Designing a minibinder against a DUF1836 domain-containing protein

A glutamate stood out at this site: a charged residue on a target helix, with a phenylalanine and a leucine from the starting binder resting against it. It belonged to a DUF1836 domain-containing protein from Galactobacillus timonensis, and the sequence used may represent one domain of that protein. All structures and binding effects here were computed, and none was measured in an experiment.

The target sequence was: MTEMMKVELPEYREIPDVGLYLDQAVKYINGILELYPDLQVTGSMLSNYVKLKIVPRGSHKMYSRDQIVMFLFVALAKPVLSMEQIRMTFELLEKNSPADWYRWFSDFLAGKTVDEKSSACEEKILLQKIVTGVLQKLELDQYFAEVKNRSETTEEETKAA

The starting minibinder, 63 residues long, was: MDEPEINRHFDAALRGFARLWQANLSGAVDPEEVGRNASEYLALLLRLRRMQLEWRARMAALQ

Predicted starting complex, target first:
Amino acid sequence: MTEMMKVELPEYREIPDVGLYLDQAVKYINGILELYPDLQVTGSMLSNYVKLKIVPRGSHKMYSRDQIVMFLFVALAKPVLSMEQIRMTFELLEKNSPADWYRWFSDFLAGKTVDEKSSACEEKILLQKIVTGVLQKLELDQYFAEVKNRSETTEEETKAA
Amino acid sequence: MDEPEINRHFDAALRGFARLWQANLSGAVDPEEVGRNASEYLALLLRLRRMQLEWRARMAALQ
Repeated sequence: MTEMMKVELPEYREIPDVGLYLDQAVKYINGILELYPDLQVTGSMLSNYVKLKIVPRGSHKMYSRDQIVMFLFVALAKPVLSMEQIRMTFELLEKNSPADWYRWFSDFLAGKTVDEKSSACEEKILLQKIVTGVLQKLELDQYFAEVKNRSETTEEETKAA
Repeated sequence: MDEPEINRHFDAALRGFARLWQANLSGAVDPEEVGRNASEYLALLLRLRRMQLEWRARMAALQ
């Protein structure tokens, strides 16, 4: 049975809000996204997002939970959005708390139904569109990884024969 | 370990992390100790999350 692609992120309250140094932020984000090799980040990548003013600079070289959720968003969205589109997305989300838009984003990634009676804002609709693209990209990545594995398996069987 | 037990350990780790942060802000602990303890809590959180995801994957496979 074909399962729909889902990504499980930690709940906002489960993310440490104690300040992480850059290398700790990298380690945490890559740990959260360990099933997705193409989404792994480096310290240089995170620093670049700060230099480009997509993610706010950390305080005392430490990154808060709100900055961590922005880094997670960038890591997941980067394959389907340009950096300018990511910047525009954060600008549109700016009037919402990070706890709220991260919950919407996380819920959509997990395939959960979002309550439509809580005023359907433009930001929720945008996040749902972005998540649709993200999940489709991950499904394509999985598809081609499987095709490649079948080809390698066939080559091994031919050589063994 | 089942998911409620994993979640209890997860919550305890988050509380430990929060207490470490408060001690850091107050200056009650030396900065080098804070750095070591923060790294240990981070490693624990990631391990617990891995266990949580593995449990969920096993439950999904049984359906």

The binder presented two helices to the target. Each round made one change to the template, meaning the best binder so far, and was judged against it.

Round one changed phenylalanine 10 to leucine, on the first helix, where the ring lay against the target's Glu14. This was predicted to be harmful, and the template stood. The variant could not be placed reliably on the target, but a leucine may cover the glutamate's side chain less well than a flat ring.

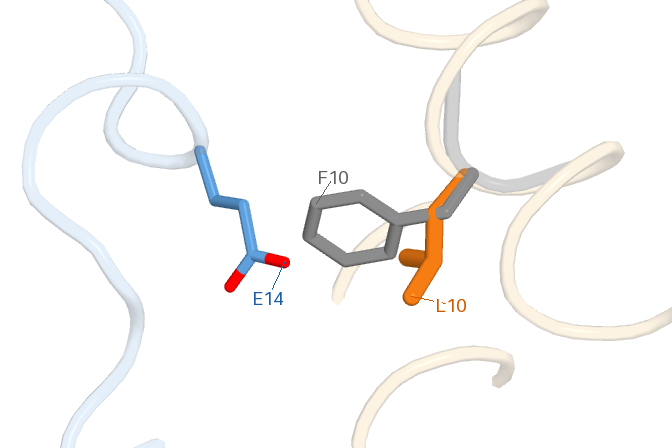
Phenylalanine 10 to leucine is overlaid on the earlier pose beside target Glu14, with the old side chain gray, the new one orange and the target blue. Here and below, any dashes link polar atoms that lie close in one sampled model; the description keeps to bonds found in a majority of the models.

Round two changed phenylalanine 17 to tyrosine, further along that helix, where the ring touched Pro16 and Val18 in a target loop. The change was predicted to be harmless, with no real advantage, so phenylalanine stayed. Tyrosine kept both contacts, reached the target's Leu20 and hydrogen bonded to its Gly19 backbone, while binder Gln52 gained a hydrogen bond to target Glu14. Perhaps the new bonds only repaid the cost of taking polar groups out of water.

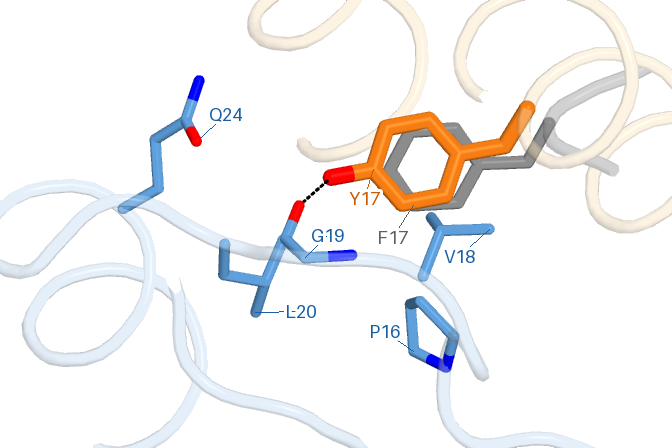
Phenylalanine 17 to tyrosine is shown with target Pro16, Val18, Gly19, Leu20 and Gln24.

Round three changed phenylalanine 17 to valine, at the same contact with target Pro16 and Val18. The result was a predicted loss. The binding arrangement was uncertain, though valine was probably too short to span a patch that either aromatic ring could cover.

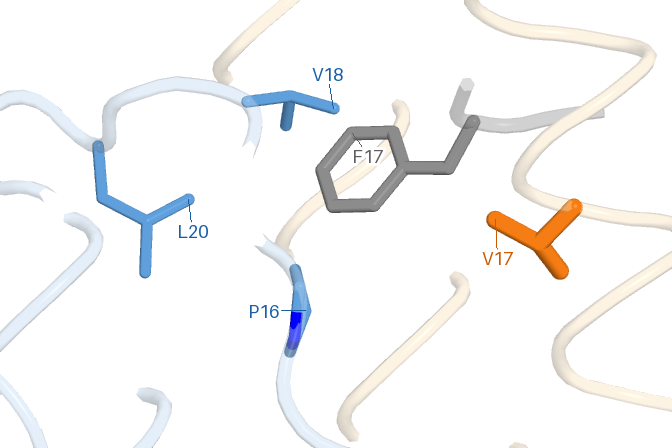
Phenylalanine 17 to valine is overlaid on the earlier pose near target Pro16, Val18 and Leu20.

Round four, on the second helix, changed arginine 50 to lysine. The arginine formed a salt bridge with the target's Glu34. The swap was predicted to be harmful, and it gave no dependable model of the complex. Since lysine is also positive, arginine's longer reach or its forked, hydrogen-bonding tip may have mattered as well as its charge.

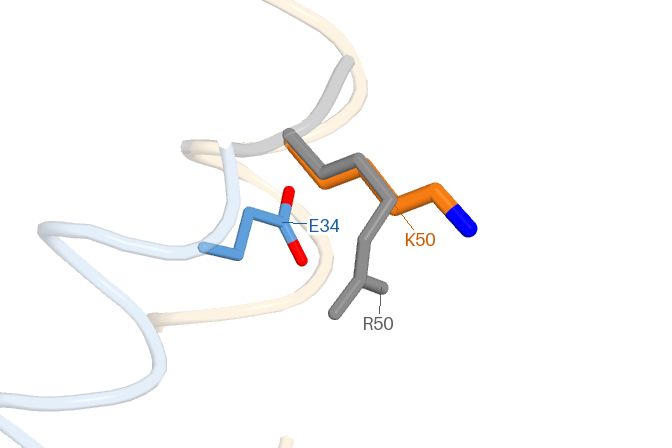
Arginine 50 to lysine is overlaid on the earlier pose beside target Glu34.

Round five changed arginine 50 to tyrosine, putting a ring in place of the partner of target Glu34. This brought a predicted loss and left the binder's placement in doubt. Tyrosine can donate a hydrogen bond, but it presumably could not stand in for a charged pair.

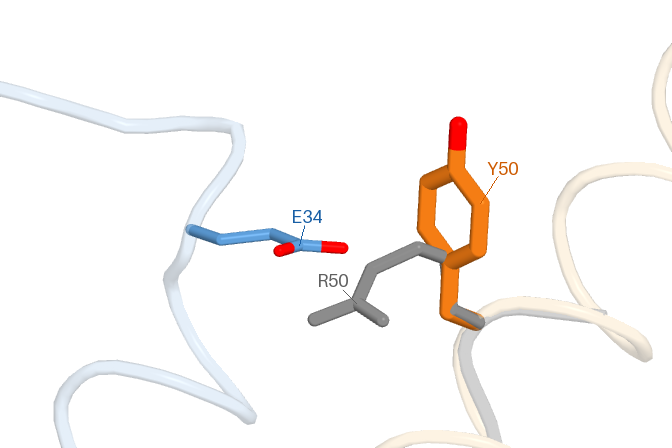
Arginine 50 to tyrosine is superimposed on the earlier pose with target Glu34.

Round six changed tryptophan 21 to leucine, where the first helix leaned on the target's Val18. It was predicted to be harmful. No trustworthy contacts emerged, but the result suggested that hydrophobic character alone was insufficient and that the broad indole ring suited this loop.

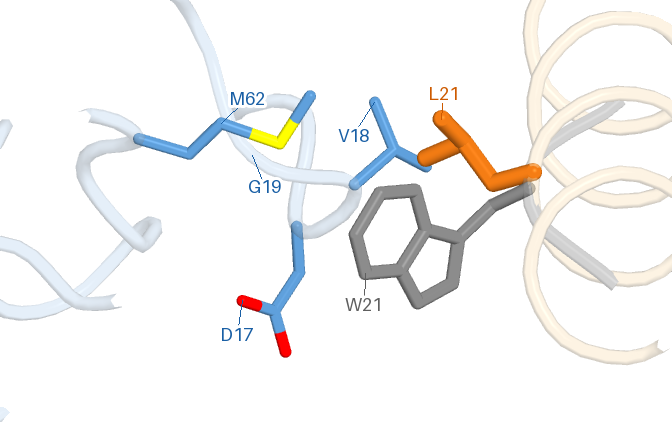
Tryptophan 21 to leucine is overlaid on the earlier pose near target Asp17, Val18, Gly19 and Met62.

Round seven changed arginine 50 to alanine, shortening the side chain that paired with target Glu34. The outcome was a predicted loss, and the starting design remained the template. The complex was poorly defined, though a methyl group would have neither the length nor the charge to engage that glutamate.

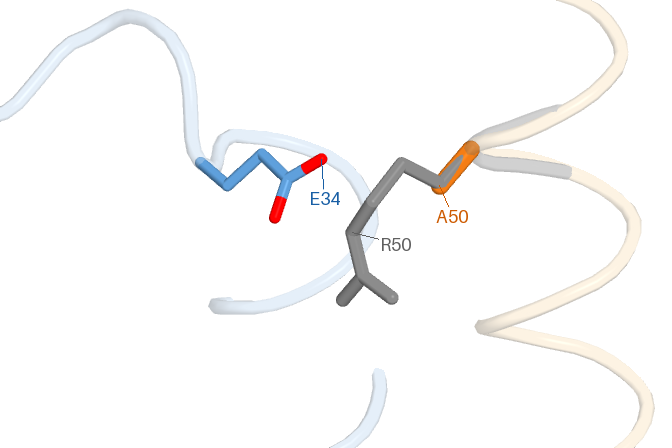
Arginine 50 to alanine is superimposed on the earlier pose beside target Glu34.

Round eight changed phenylalanine 10 to tyrosine, adding a hydroxyl to the ring that rested on target Glu14. This gave a large predicted gain and became the template. Tyr10 kept the packing and hydrogen bonded to the backbone of that glutamate, while binder Leu14 picked up target Pro16. The hydroxyl probably anchored a ring that already fitted.

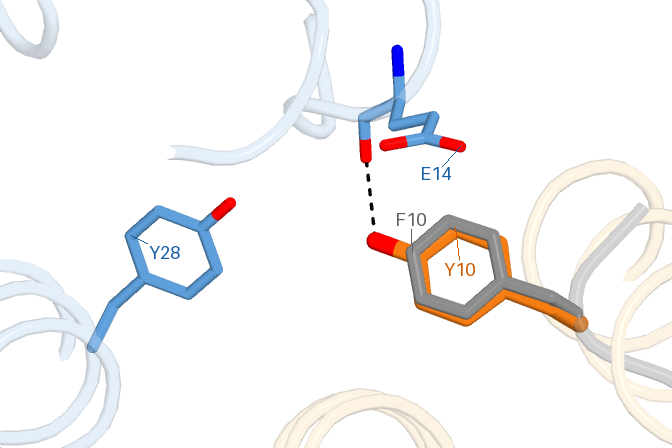
Phenylalanine 10 to tyrosine is shown with target Glu14 and Tyr28.

Round nine changed tyrosine 10 to glutamine, replacing the residue that now both covered target Glu14 and bonded to its backbone. The change was predicted to be harmful. Glutamine only grazed the glutamate, although binder Trp21 gained a hydrogen bond to the target's Gly19 backbone. A polar group here seemed to need a ring to hold it in position.

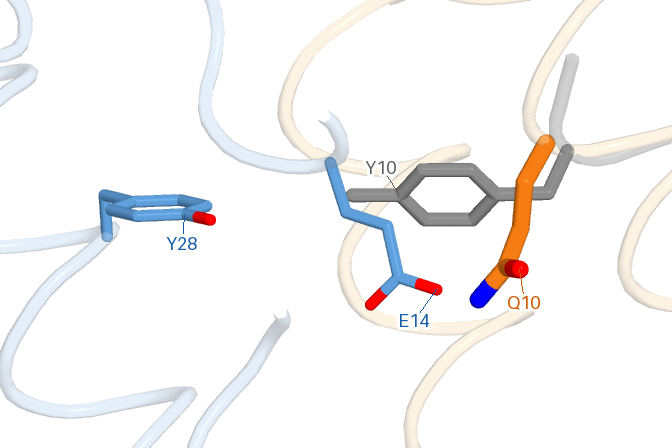
Tyrosine 10 to glutamine appears beside target Glu14 and Tyr28.

Round ten changed arginine 49 to tyrosine. From the second helix, this arginine hydrogen bonded to the target's Glu8 backbone and lay along its Leu9, Pro10 and Ile32. The predicted loss was large, and no convincing arrangement was found. A rigid ring likely could not imitate a flexible chain that packs along its length and bonds at its tip.

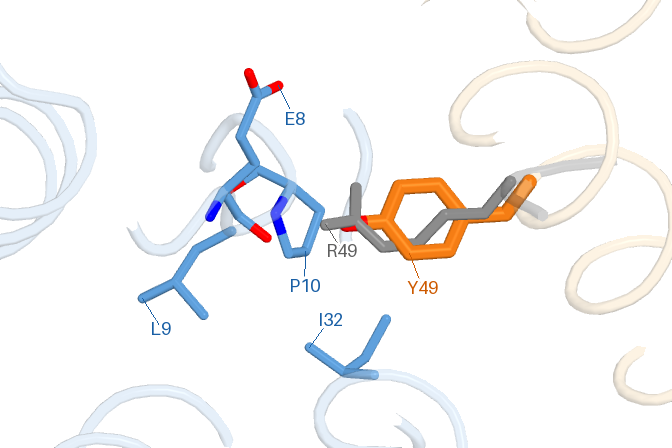
Arginine 49 to tyrosine is overlaid on the earlier pose among target Glu8, Leu9, Pro10 and Ile32.

Round eleven changed leucine 42 to proline, where the second helix met Gln24, Lys27 and Tyr28 on a target helix. It was predicted to be very harmful, and the new contacts could not be established. Proline lacks the backbone hydrogen that a helix relies on, so it may have distorted the binder as well as removing leucine's packing.

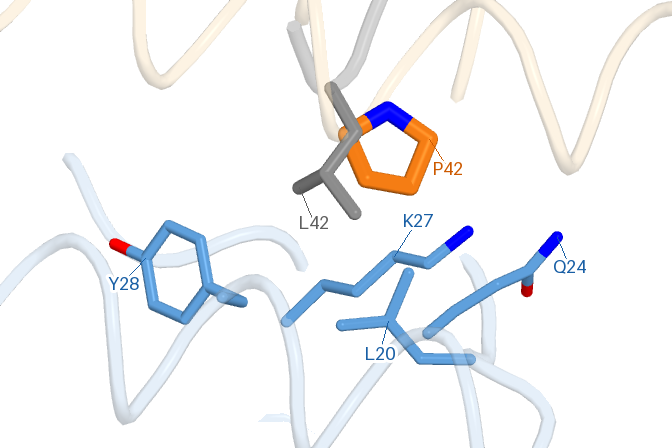
Leucine 42 to proline is shown with target Leu20, Gln24, Lys27 and Tyr28.

Round twelve changed glutamine 52 to arginine, at a second-helix position that just brushed target Glu14. This was predicted to be helpful, and Arg52 joined Tyr10 in the template. The arginine formed a salt bridge with the glutamate, which apparently outweighed binder Arg49 losing touch with target Pro10. Both binder helices now engaged the same acidic residue.

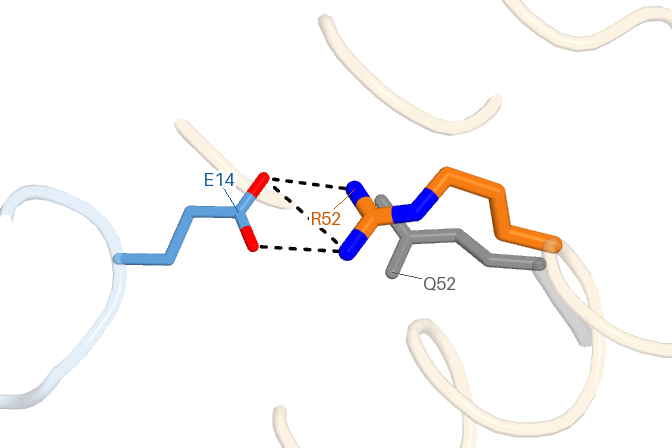
Glutamine 52 to arginine appears beside target Glu14.

Round thirteen changed arginine 52 to asparagine, at that new salt bridge to target Glu14. A large predicted loss followed. Asparagine made no lasting contact with the target, probably because it was too short to reach the glutamate and had no charge to attract it.

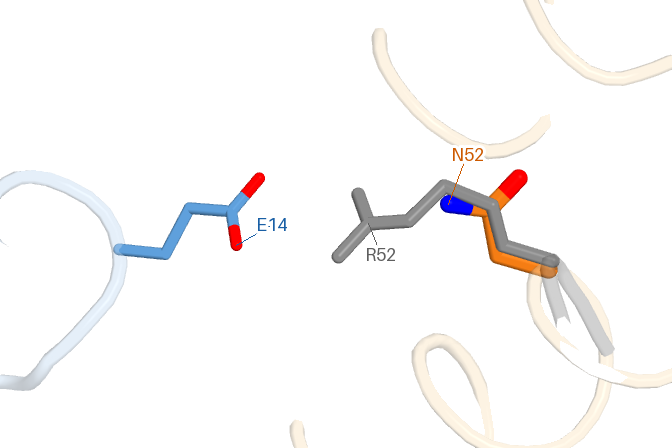
Arginine 52 to asparagine is shown with target Glu14.

Round fourteen changed asparagine 37 to arginine, at a second-helix position with no consistent target contact. The change was predicted to be helpful and was carried forward. Arg37 found no regular partner either, although binder Trp21 now rested against target Gly19. The contacts did not really explain the gain; arginine's greater liking for helices, or a distant attraction to the acidic site, might have contributed.

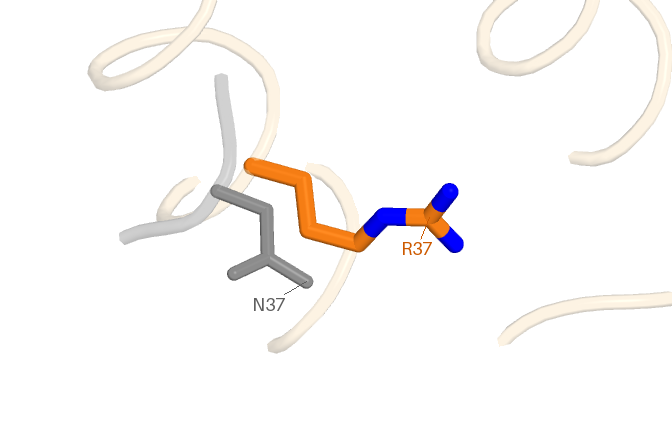
Asparagine 37 to arginine is shown with no target residue near enough to draw.

Round fifteen changed arginine 50 to asparagine, back at the salt bridge with target Glu34. It produced a predicted loss. Asparagine hydrogen bonded to that glutamate, and binder Trp21 added a bond to the target's Val18 backbone, but these neutral interactions seemed a poor exchange for arginine's charged one.

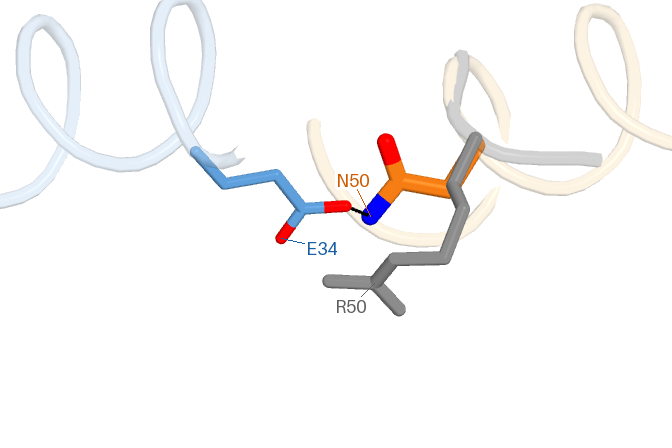
Arginine 50 to asparagine appears beside target Glu34.

Round sixteen changed arginine 52 to glycine, at the position paired with target Glu14. This was predicted to be harmful, so arginine stayed. Glycine had no stable contact with the target, and as with asparagine here, the missing salt bridge was the likeliest cause.

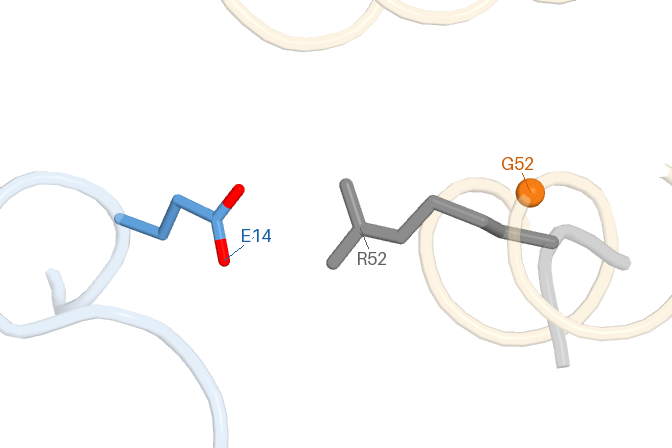
Arginine 52 to glycine is shown with target Glu14.

Round seventeen changed leucine 46 to phenylalanine, where the second helix nestled against the target's Tyr28, Gly31 and Ile32. The predicted loss was large. Phenylalanine touched the same residues, so the contacts alone gave no explanation. A glycine lets a neighboring helix come close, and the space there may have suited leucine better than a bulkier, flatter ring.

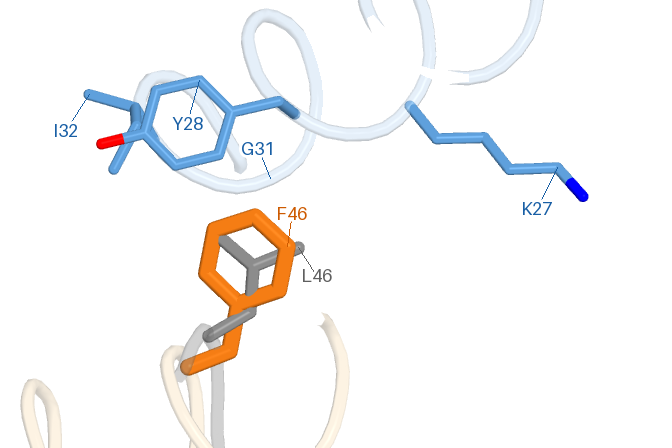
Leucine 46 to phenylalanine is shown among target Lys27, Tyr28, Gly31 and Ile32.

Round eighteen changed leucine 46 to aspartate, against the same target patch of Tyr28, Gly31 and Ile32. It was predicted to be very harmful. Aspartate kept only a faint contact with Gly31. Binder Leu42 lost target Tyr28, and binder Arg49 moved its hydrogen bond from the target's Glu8 backbone to that of Gly31. A short, charged group on this nonpolar patch probably unsettled its neighbors too.

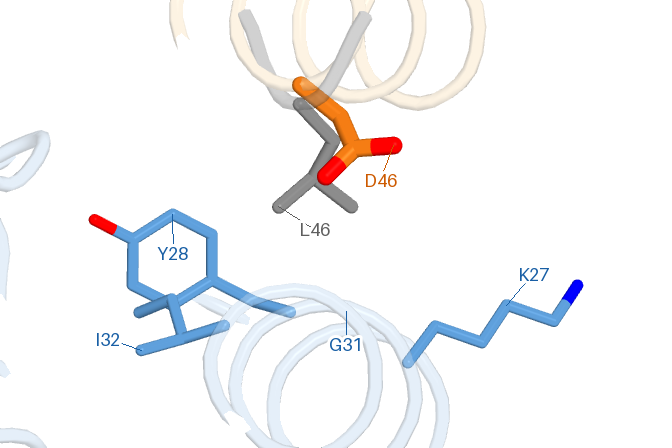
Leucine 46 to aspartate appears among target Lys27, Tyr28, Gly31 and Ile32.

Round nineteen changed valine 34 to tyrosine, early in the second helix, where valine had no persistent contact with the target. This gave a predicted gain and was kept. Tyr34 hydrogen bonded to the target's Gly19 backbone and lay against its Met62, while the backbone of binder Gly35 bonded to target Gln24. The longer side chain appeared to extend the interface to a surface that valine could not reach.

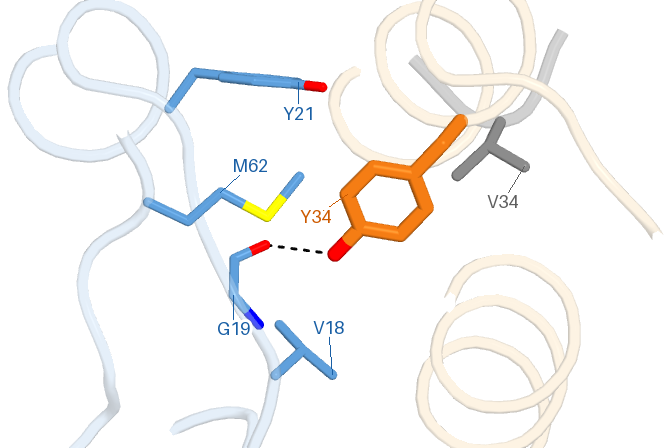
Valine 34 to tyrosine is shown with target Val18, Gly19, Tyr21 and Met62.

That variant was the best overall, with a confidently modelled interface and a large predicted gain over the start. It carried phenylalanine 10 to tyrosine, valine 34 to tyrosine, asparagine 37 to arginine and glutamine 52 to arginine.

Its sequence was: MDEPEINRHYDAALRGFARLWQANLSGAVDPEEYGRRASEYLALLLRLRRMRLEWRARMAALQ

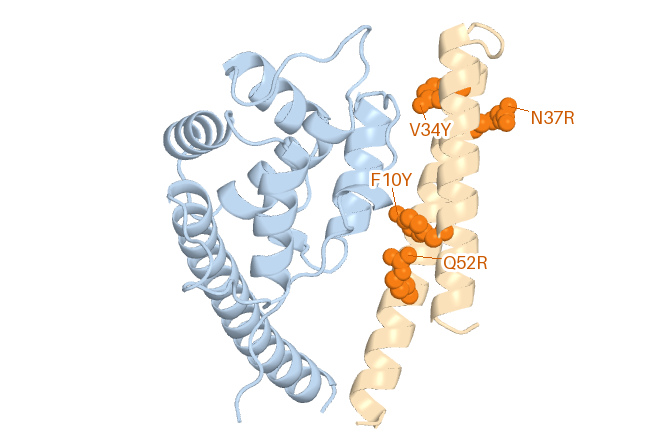
The whole final complex is shown with the target pale blue, the binder pale orange and the side chains that differ from the start as orange spheres.

Against this target, the predictions favored aromatic side chains along the binder's first helix: tyrosine at 10 to cover target Glu14 and bond to its backbone, phenylalanine or tyrosine at 17 over target Pro16 and Val18, and tryptophan at 21 on the same loop. On the second helix, they favored tyrosine at 34 reaching target Gly19 and Met62, and leucines at 42 and 46 against the target helix bearing Tyr28. Around that core they favored arginines, at 49 for the target's Glu8 backbone, at 50 for its Glu34 and at 52 for its Glu14, and also at 37 for reasons that remained unclear. Binder Asp11, Leu14, Ser39, Leu45 and Leu53 made contacts as well, but were never varied.

The predictions argued against trading those rings for smaller side chains, putting proline at 42, or placing a bulky ring or a negative charge at 46. They also favored keeping the interface arginines, since every replacement tried, even lysine at 50, brought a predicted loss.